The target was a bacterial protein of the DUF507 family. Its sequence: MSTKTKVVETILNRFVEQGLFDSPESALRELAQDYIVKQINRYQKIISDLERKYGLSYDQFTQYLAKRAASLQDPDLPPERLRILGQEVMREEEDALEWKIARDMLANWLGMKAEAEK

The site was a mostly helical surface, with tyrosines and a leucine set among charged side chains. The binder was a nanobody, starting from this sequence: QVQLQESGGGLVQAGGSLRLSCAASGRTSSINVMGWFRQAPGKEREFVAAVFLFDGSTYNADSVKGRFTISRDNAKNTVSLQMNSLKPEDTAVYYCAASSSDTIARDLFDYWGQGTQVTVSS

Here is the predicted structure of the unmutated complex.
């Protein structure tokens, strides 16, 4: 038995001794489920904050951003407008990446939750 | 400073139309985006529509797409919101808003009007 496994068993056994869980196995299951729910909530919050920030769905936001990013190639764009537009597009692209990652992570954790409930 | 004044709110039957207007005054040369937000009782203020003043491009929230049209009056620093096919769920205080940033991100709207009530009865 590895040192890491012994430490985990010791901690779970202390939880059972304190009356927090019925057994080490139920403690592990319940703690894993709690962690899954915590991750779902984390990524749902990221997504909802971005939806509130832009007032758009993810699909609308990607279309909005694509149009704006393409405008940076307009040769008639005045230099002051290019600077301002470029700054905002860079920030929006950072948000788009965070949004995509959060959507992907949420889908993964929701799948994991569904498997655990079978 | 920029001051925004809304007008055109009121009571209308479901299926009807209203046109809101917002006049901007003061140091308006720094304004890049103008738009409309709304707040229903017990809800957070939400984006409705915006127009980018440099190129005239417009963006609408999904909930009003195809029914509401934002437009800019070329002669003045005025934007309008044409609201058609109104539903009871469109009932809210409508706020004109303006930003010196070139984005529709909510937290970058620096200037807000007093709001105008729109009530849609069934």
């Amino acid at each position: 038995m590895s040192t890491k496994t012994k430490v985990v068993e010791t901690i779970l056994n202390r939880f059972v001794e304190q009356g927090l869980f019925d057994s080490p196995e139920s403690a592990l299951r319940e703690l894993a489920q709690d962690y899954i729910v915590k991750q779902i909530n984390r990524y749902q919050k990221i997504i909802s904050d971005l939806e509130r920030k832009y007032g758009l769905s993810y699909d609308q936001f990607t279309q909005y951003l694509a149009k704006r990013a393409a405008s940076l190639q307009d040769p008639d764009l005045p230099p002051e407008r290019l600077r301002i537009l470029g700054q905002e597009v860079m920030r929006e692209e950072e948000d788009a990446l965070e949004w995509k990652i959060a959507r992907d992570m949420l889908a993964n954790w929701l799948g994991m939750k569904a498997e655990a409930e079978k | 400073q920029v001051q925004l004044q809304e007008s055109g709110g009121g009571l209308v039957q479901a299926g009807g139309s209203l046109r809101l207007s917002c006049a901007a005054s003061g140091r308006t040369s720094s304004i890049n985006v103008m738009g409309w937000f709304r707040q229903a009782p017990g809800k957070e203020r939400e984006f409705v529509a915006a127009v980018f003043l440099f190129d005239g491009s417009t963006y609408n929230a999904d909930s009003v797409k195809g029914r509401f049209t934002i437009s800019r009056d070329n002669a003045k620093n005025t934007v309008s919101l044409q609201m058609n096919s109104l539903k009871p769920e469109d009932t809210a205080v409508y706020y004109c808003a303006a930003s010196s940033s070139d984005t529709i991100a909510r937290d970058l709207f620096d200037y807000w009007g007093q709001g105008t009530q729109v009530t849609v009865s069934s």

Numbering is sequential along each chain, not an antibody scheme. All structures and outcomes here were computed rather than measured.

Initially, the binder's CDR3 lay across the site, reaching target K53, Y64, R68 and E92, among others. CDR2 rested on target Y64, R68 and the stretch from L77 to R81, while the framework met target G55 and Q60. Every swap below was made in the binder, on the running best, and judged against it.

S57->N left predicted binding about the same. Serine and asparagine at this CDR2 position both only grazed target K67, and the starting design remained the running best.

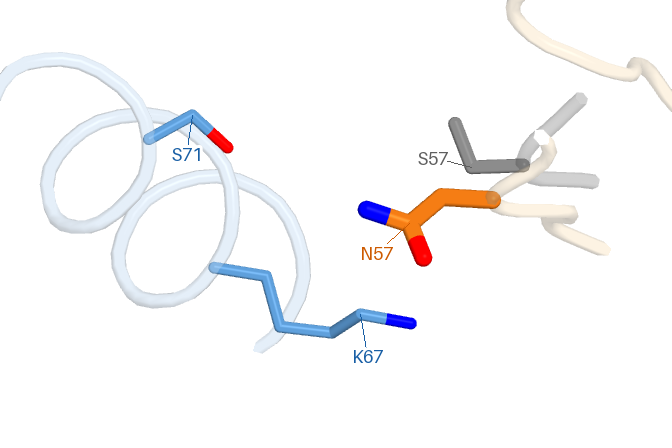
S57->N is shown near target K67 and S71, with the old side chain gray, the new one orange and target residues blue. The close-ups each come from a single predicted structure, whose polar contacts are dashed; the discussion ignores those that don't recur across predictions.

S101->K/D102->N made the modelled interaction much weaker. In CDR3, S101 had only brushed target E88, whereas D102 had formed salt bridges with target R68 and R81 and a backbone hydrogen bond to R68. The variant could not be placed reliably. Losing the charge between two arginines is a plausible cause, though the swaps were not separated.

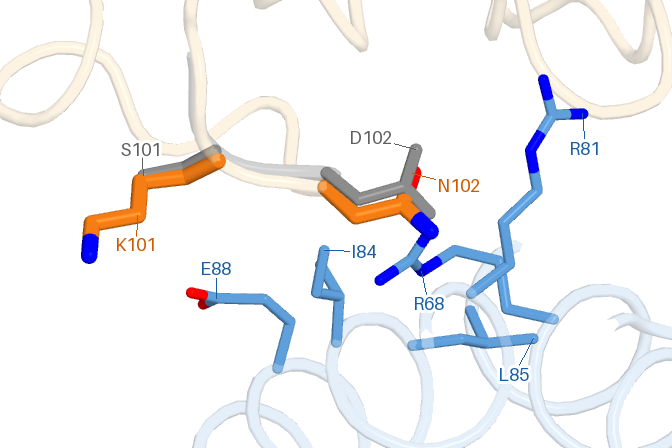
S101->K/D102->N is shown with target R68, R81, I84, L85 and E88.

With T103->I, predicted binding was far weaker. This CDR3 threonine had hydrogen-bonded to target Y64 and E92 while resting against E88, and no dependable pose emerged without it. Isoleucine keeps the branched shape but lacks the hydroxyl, which those polar partners probably needed.

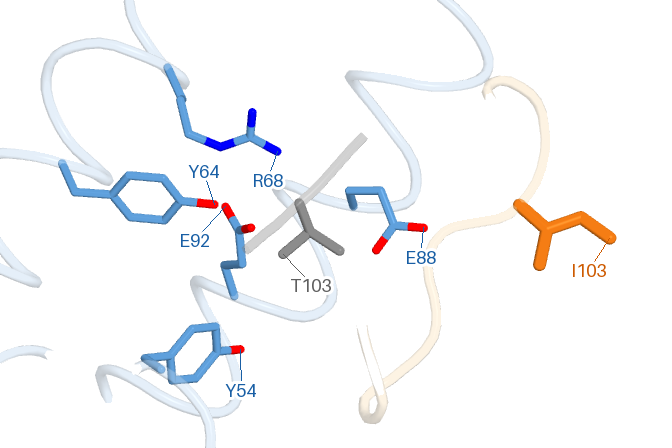
T103->I is overlaid on the earlier pose, near target Y64, E88 and E92.

Y59->K greatly weakened the modelled interaction. The CDR2 tyrosine had packed against target Y64, while the lysine variant's placement was uncertain. A flexible, positive side chain may be a poor substitute for a ring so near target K67 and R68.

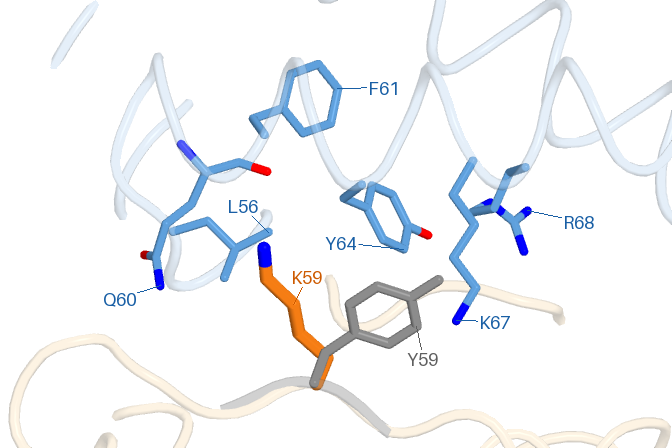
Y59->K is overlaid on the earlier pose, near target Y64, K67 and R68.

A105->Q made no clear difference to predicted binding and was not kept. Glutamine lay against target K53 and Y54 as alanine had, although binder R106 stopped packing against K53. This CDR3 position apparently had room for a longer side chain.

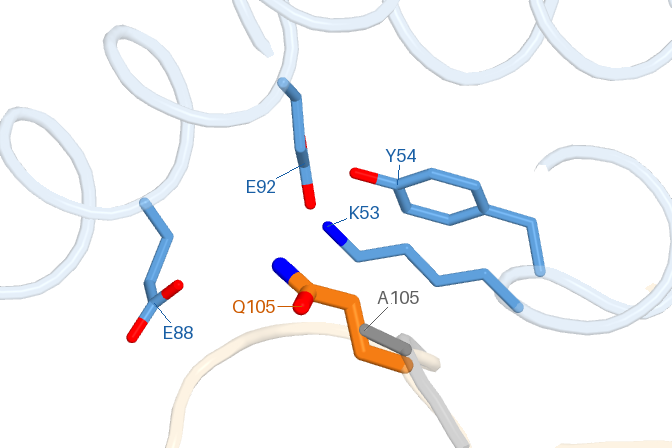
A105->Q is shown with target K53, Y54, E88 and E92.

After F54->D, predicted binding was weaker. The CDR2 phenylalanine had covered target L77, P78 and R81, and the variant had no trustworthy pose. Aspartate could in principle pair with the arginine, but may have been too short to make up for the lost packing.

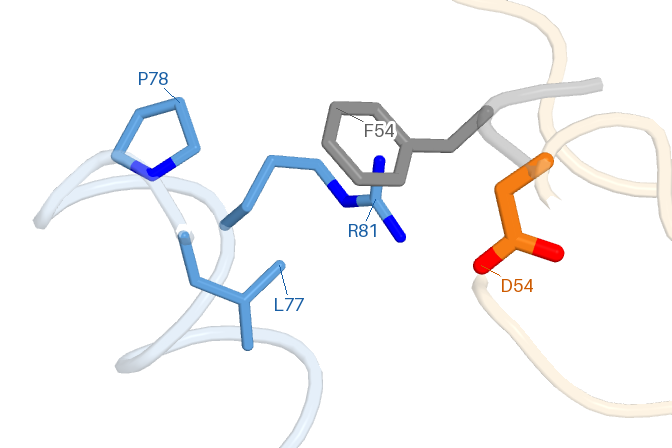
F54->D is shown with target L77, P78 and R81.

S101->G/I104->W gave a weaker modelled interaction. I104 in CDR3 had nestled against target L56 and Y64, with a backbone hydrogen bond to Y64, while S101 had made little contact. The new pose was uncertain. Tryptophan may have been too bulky, or glycine may have loosened the loop.

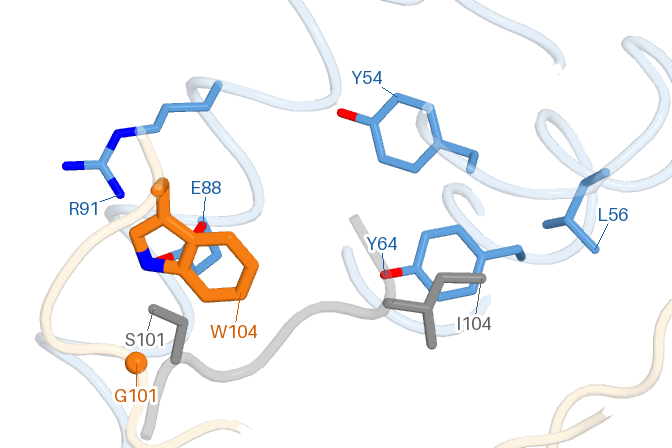
S101->G/I104->W is overlaid on the earlier pose, near target L56, Y64 and E88.

For S57->I/I104->T, predicted binding was much weaker, and no reliable pose was found. Since S57 had scarcely reached target K67, the likelier cause was putting a smaller, more polar residue against target L56 and Y64, although either swap could have contributed.

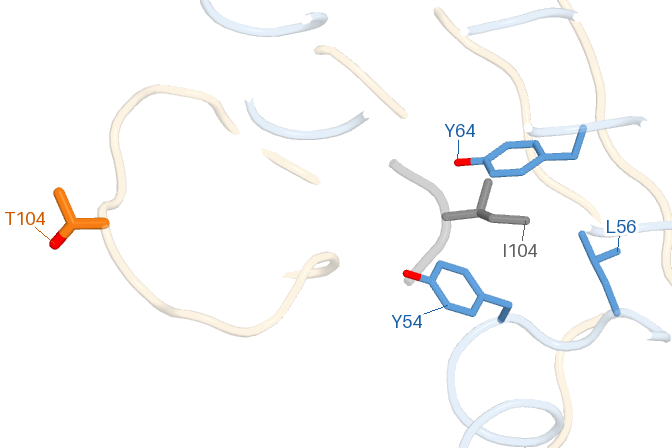
I104->T is overlaid on the earlier pose, near target Y54, L56 and Y64.

R106->Q left the modelled interaction essentially unchanged and was not carried forward. It removed a positive CDR3 charge near target R52 but also gave up packing against target K53. The hydrogen bond to K53 survived, as it joined the two backbones.

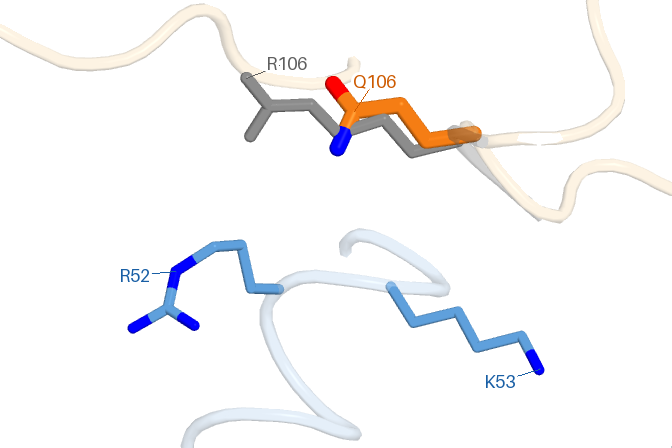
R106->Q is shown with target R52 and K53.

With F54->W, predicted binding held level, so phenylalanine stayed. The larger ring covered the same target residues, L77, P78 and R81, without finding new partners. Elsewhere, binder R106 lost its packing against target K53.

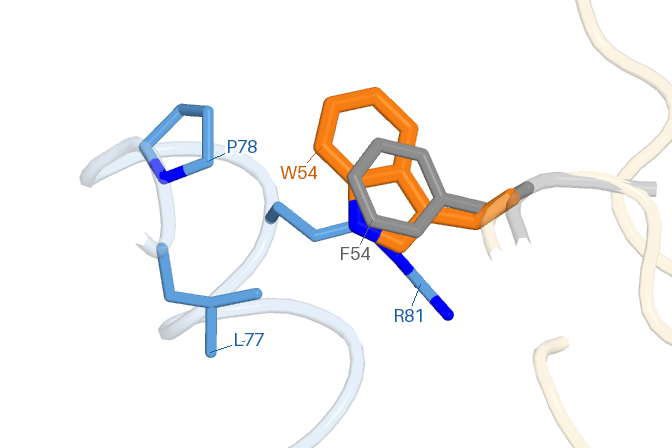
F54->W is shown with target L77, P78 and R81.

L108->I made predicted binding far weaker. The variant could not be positioned with confidence, yet this CDR3 leucine had only skimmed target E88. The contacts do not explain the result.

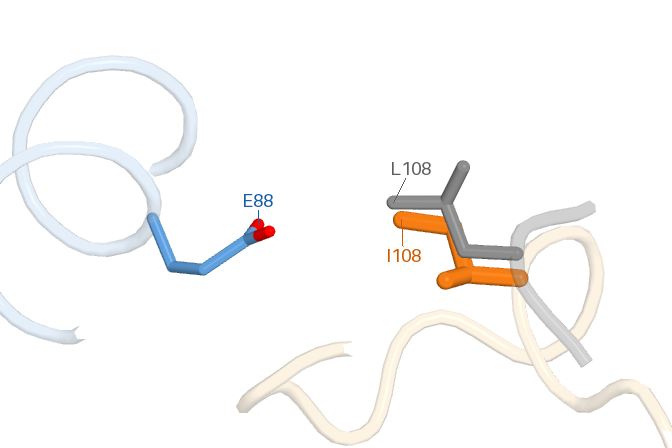
L108->I is shown with target E88.

N32->S/T103->L produced a much weaker modelled interaction, with no dependable pose. N32 in CDR1 had lightly touched target R81 and I84, whereas T103 had hydrogen-bonded to target Y64 and E92. Together with the earlier isoleucine variant, this suggests that the hydroxyl mattered, though a cost from the CDR1 swap cannot be excluded.

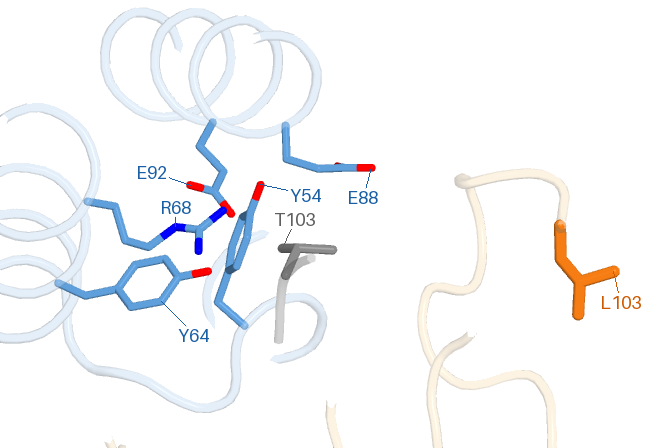
T103->L is overlaid on the earlier pose, near target Y64, E88 and E92.

S101->R made predicted binding stronger, and this variant became the running best. Where serine had hardly reached target E88, arginine lay against it and formed a salt bridge. That pairing seems to have outweighed any repulsion from nearby target R91.

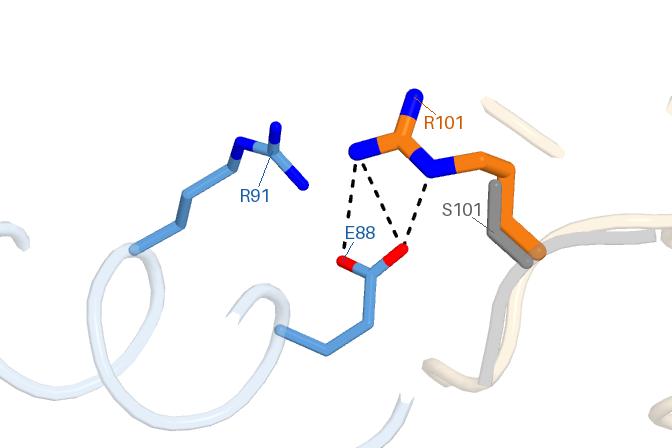
S101->R is shown with target E88 and R91.

With N32->L/D107->E, the modelled interaction got stronger, and both swaps were carried forward. Neither old residue had a stable target contact in the running best. L32 now brushed target I84, while E107 in CDR3 packed against target K53 and formed a salt bridge with it. Binder D62 also gained a backbone hydrogen bond to target Q60. Glutamate's extra reach is a plausible explanation, but neither swap was tested alone.

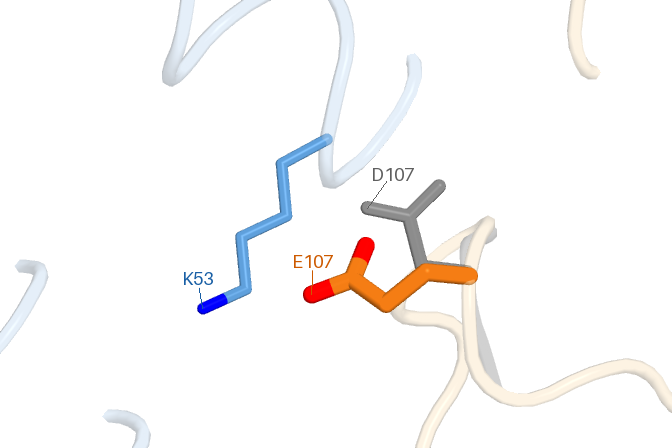
D107->E is shown with target K53.

L108->A strengthened predicted binding and joined the running best. Neither residue held a lasting contact with the target. Elsewhere, binder F47 and Y59 lost packing against target L56 and K67, respectively, and binder D62 lost its new backbone hydrogen bond. These changes do not account for the gain.

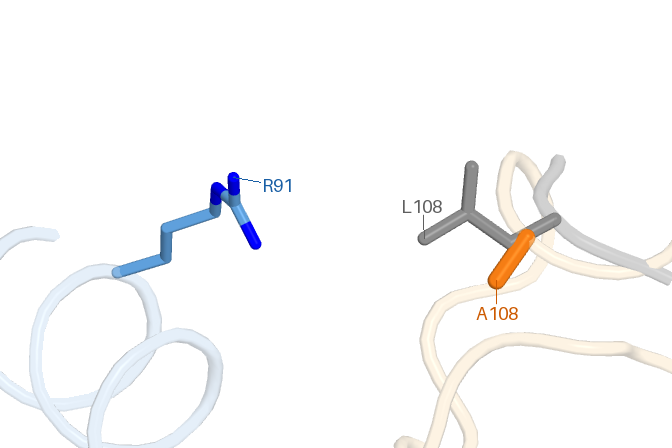
L108->A is shown with target R91.

After F54->E, the modelled interaction was about as strong as before, and the swap was not kept. Glutamate gave up target L77 but stayed against target R81 and added a salt bridge to it, while binder R106 gained packing against target R52. The charge pair perhaps offset the missing ring. The shorter aspartate had fared worse, albeit in a different background.

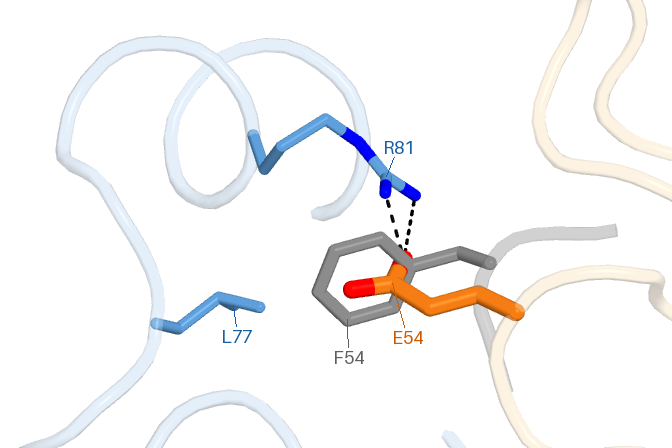
F54->E is shown with target L77 and R81.

R106->I had little effect on predicted binding, so arginine remained. Isoleucine preserved both the packing and the backbone hydrogen bond with target K53. As with glutamine, the main chain seemed to matter more here than the side chain.

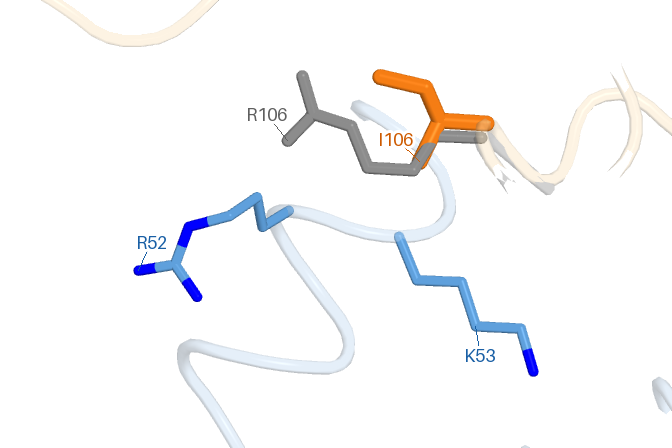
R106->I is shown with target R52 and K53.

With S57->D, the modelled interaction stayed much the same, and the running best stood. Aspartate turned a glancing contact with target K67 into packing and a salt bridge, and binder E107 picked up packing against target K53. The cost of stripping water from the paired charges may have cancelled their attraction.

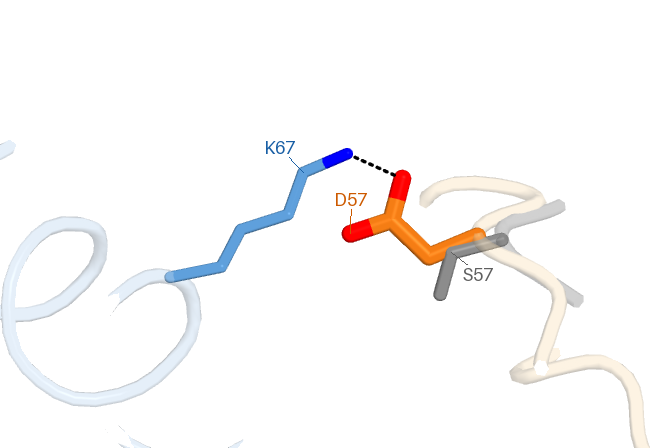
S57->D is shown with target K67.

F52->E/I104->S left predicted binding far weaker and the pose unresolved. F52 in CDR2 had pressed against target Y64 and R68, and I104 against target Y54, L56 and Y64. Both swaps removed hydrophobic surface around Y64, a likely reason for the loss, though their separate shares are unknown.

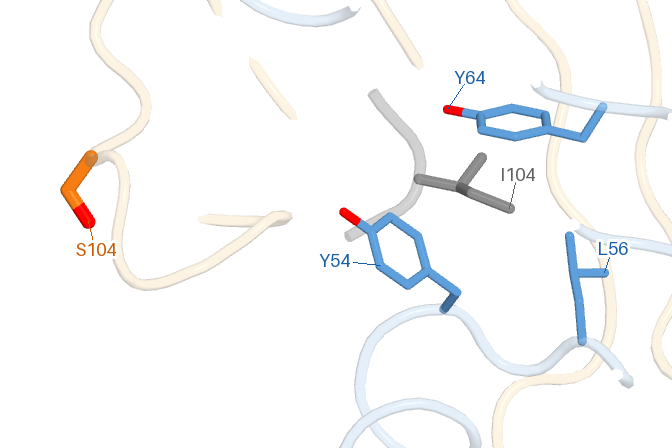
I104->S is overlaid on the earlier pose, near target Y54, L56 and Y64.

The best design overall carried N32->L/S101->R/D107->E/L108->A. Its predicted binding was much stronger than the starting design's, and its interface was modelled with confidence. Its sequence: QVQLQESGGGLVQAGGSLRLSCAASGRTSSILVMGWFRQAPGKEREFVAAVFLFDGSTYNADSVKGRFTISRDNAKNTVSLQMNSLKPEDTAVYYCAASSRDTIAREAFDYWGQGTQVTVSS

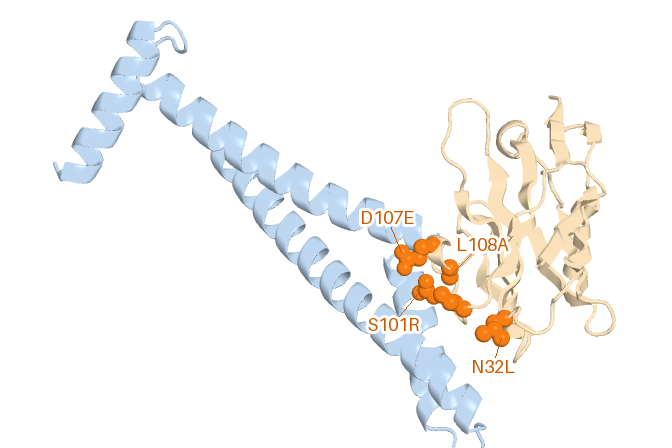
The whole final complex is shown with the target pale blue, the binder pale orange and the side chains of N32->L/S101->R/D107->E/L108->A as orange spheres.

On this target, the predictions favored a binder that surrounded target Y64 with aromatic and aliphatic side chains, supplied by F52, Y59 and I104. Beside these, they favored a hydroxyl at binder position 103 for target Y64 and E92, and probably an acid at 102 for target R68 and R81. Long charged side chains suited the flanks, with binder R101 reaching target E88 and binder E107 reaching target K53. The evidence for binder positions 32, 52, 102, 104 and 107 came only from paired swaps.

Binder position 54 accepted a large ring or a glutamate against target R81, and 108 did best as alanine, for unclear reasons. Positions 57, 105 and 106 tolerated single swaps without benefit, even where a salt bridge was added. The predictions argued against aliphatic residues at binder position 103, lysine at 59, aspartate at 54 and isoleucine at 108 and, less directly, against neutralizing D102 or replacing F52 and I104 with polar or very differently sized residues.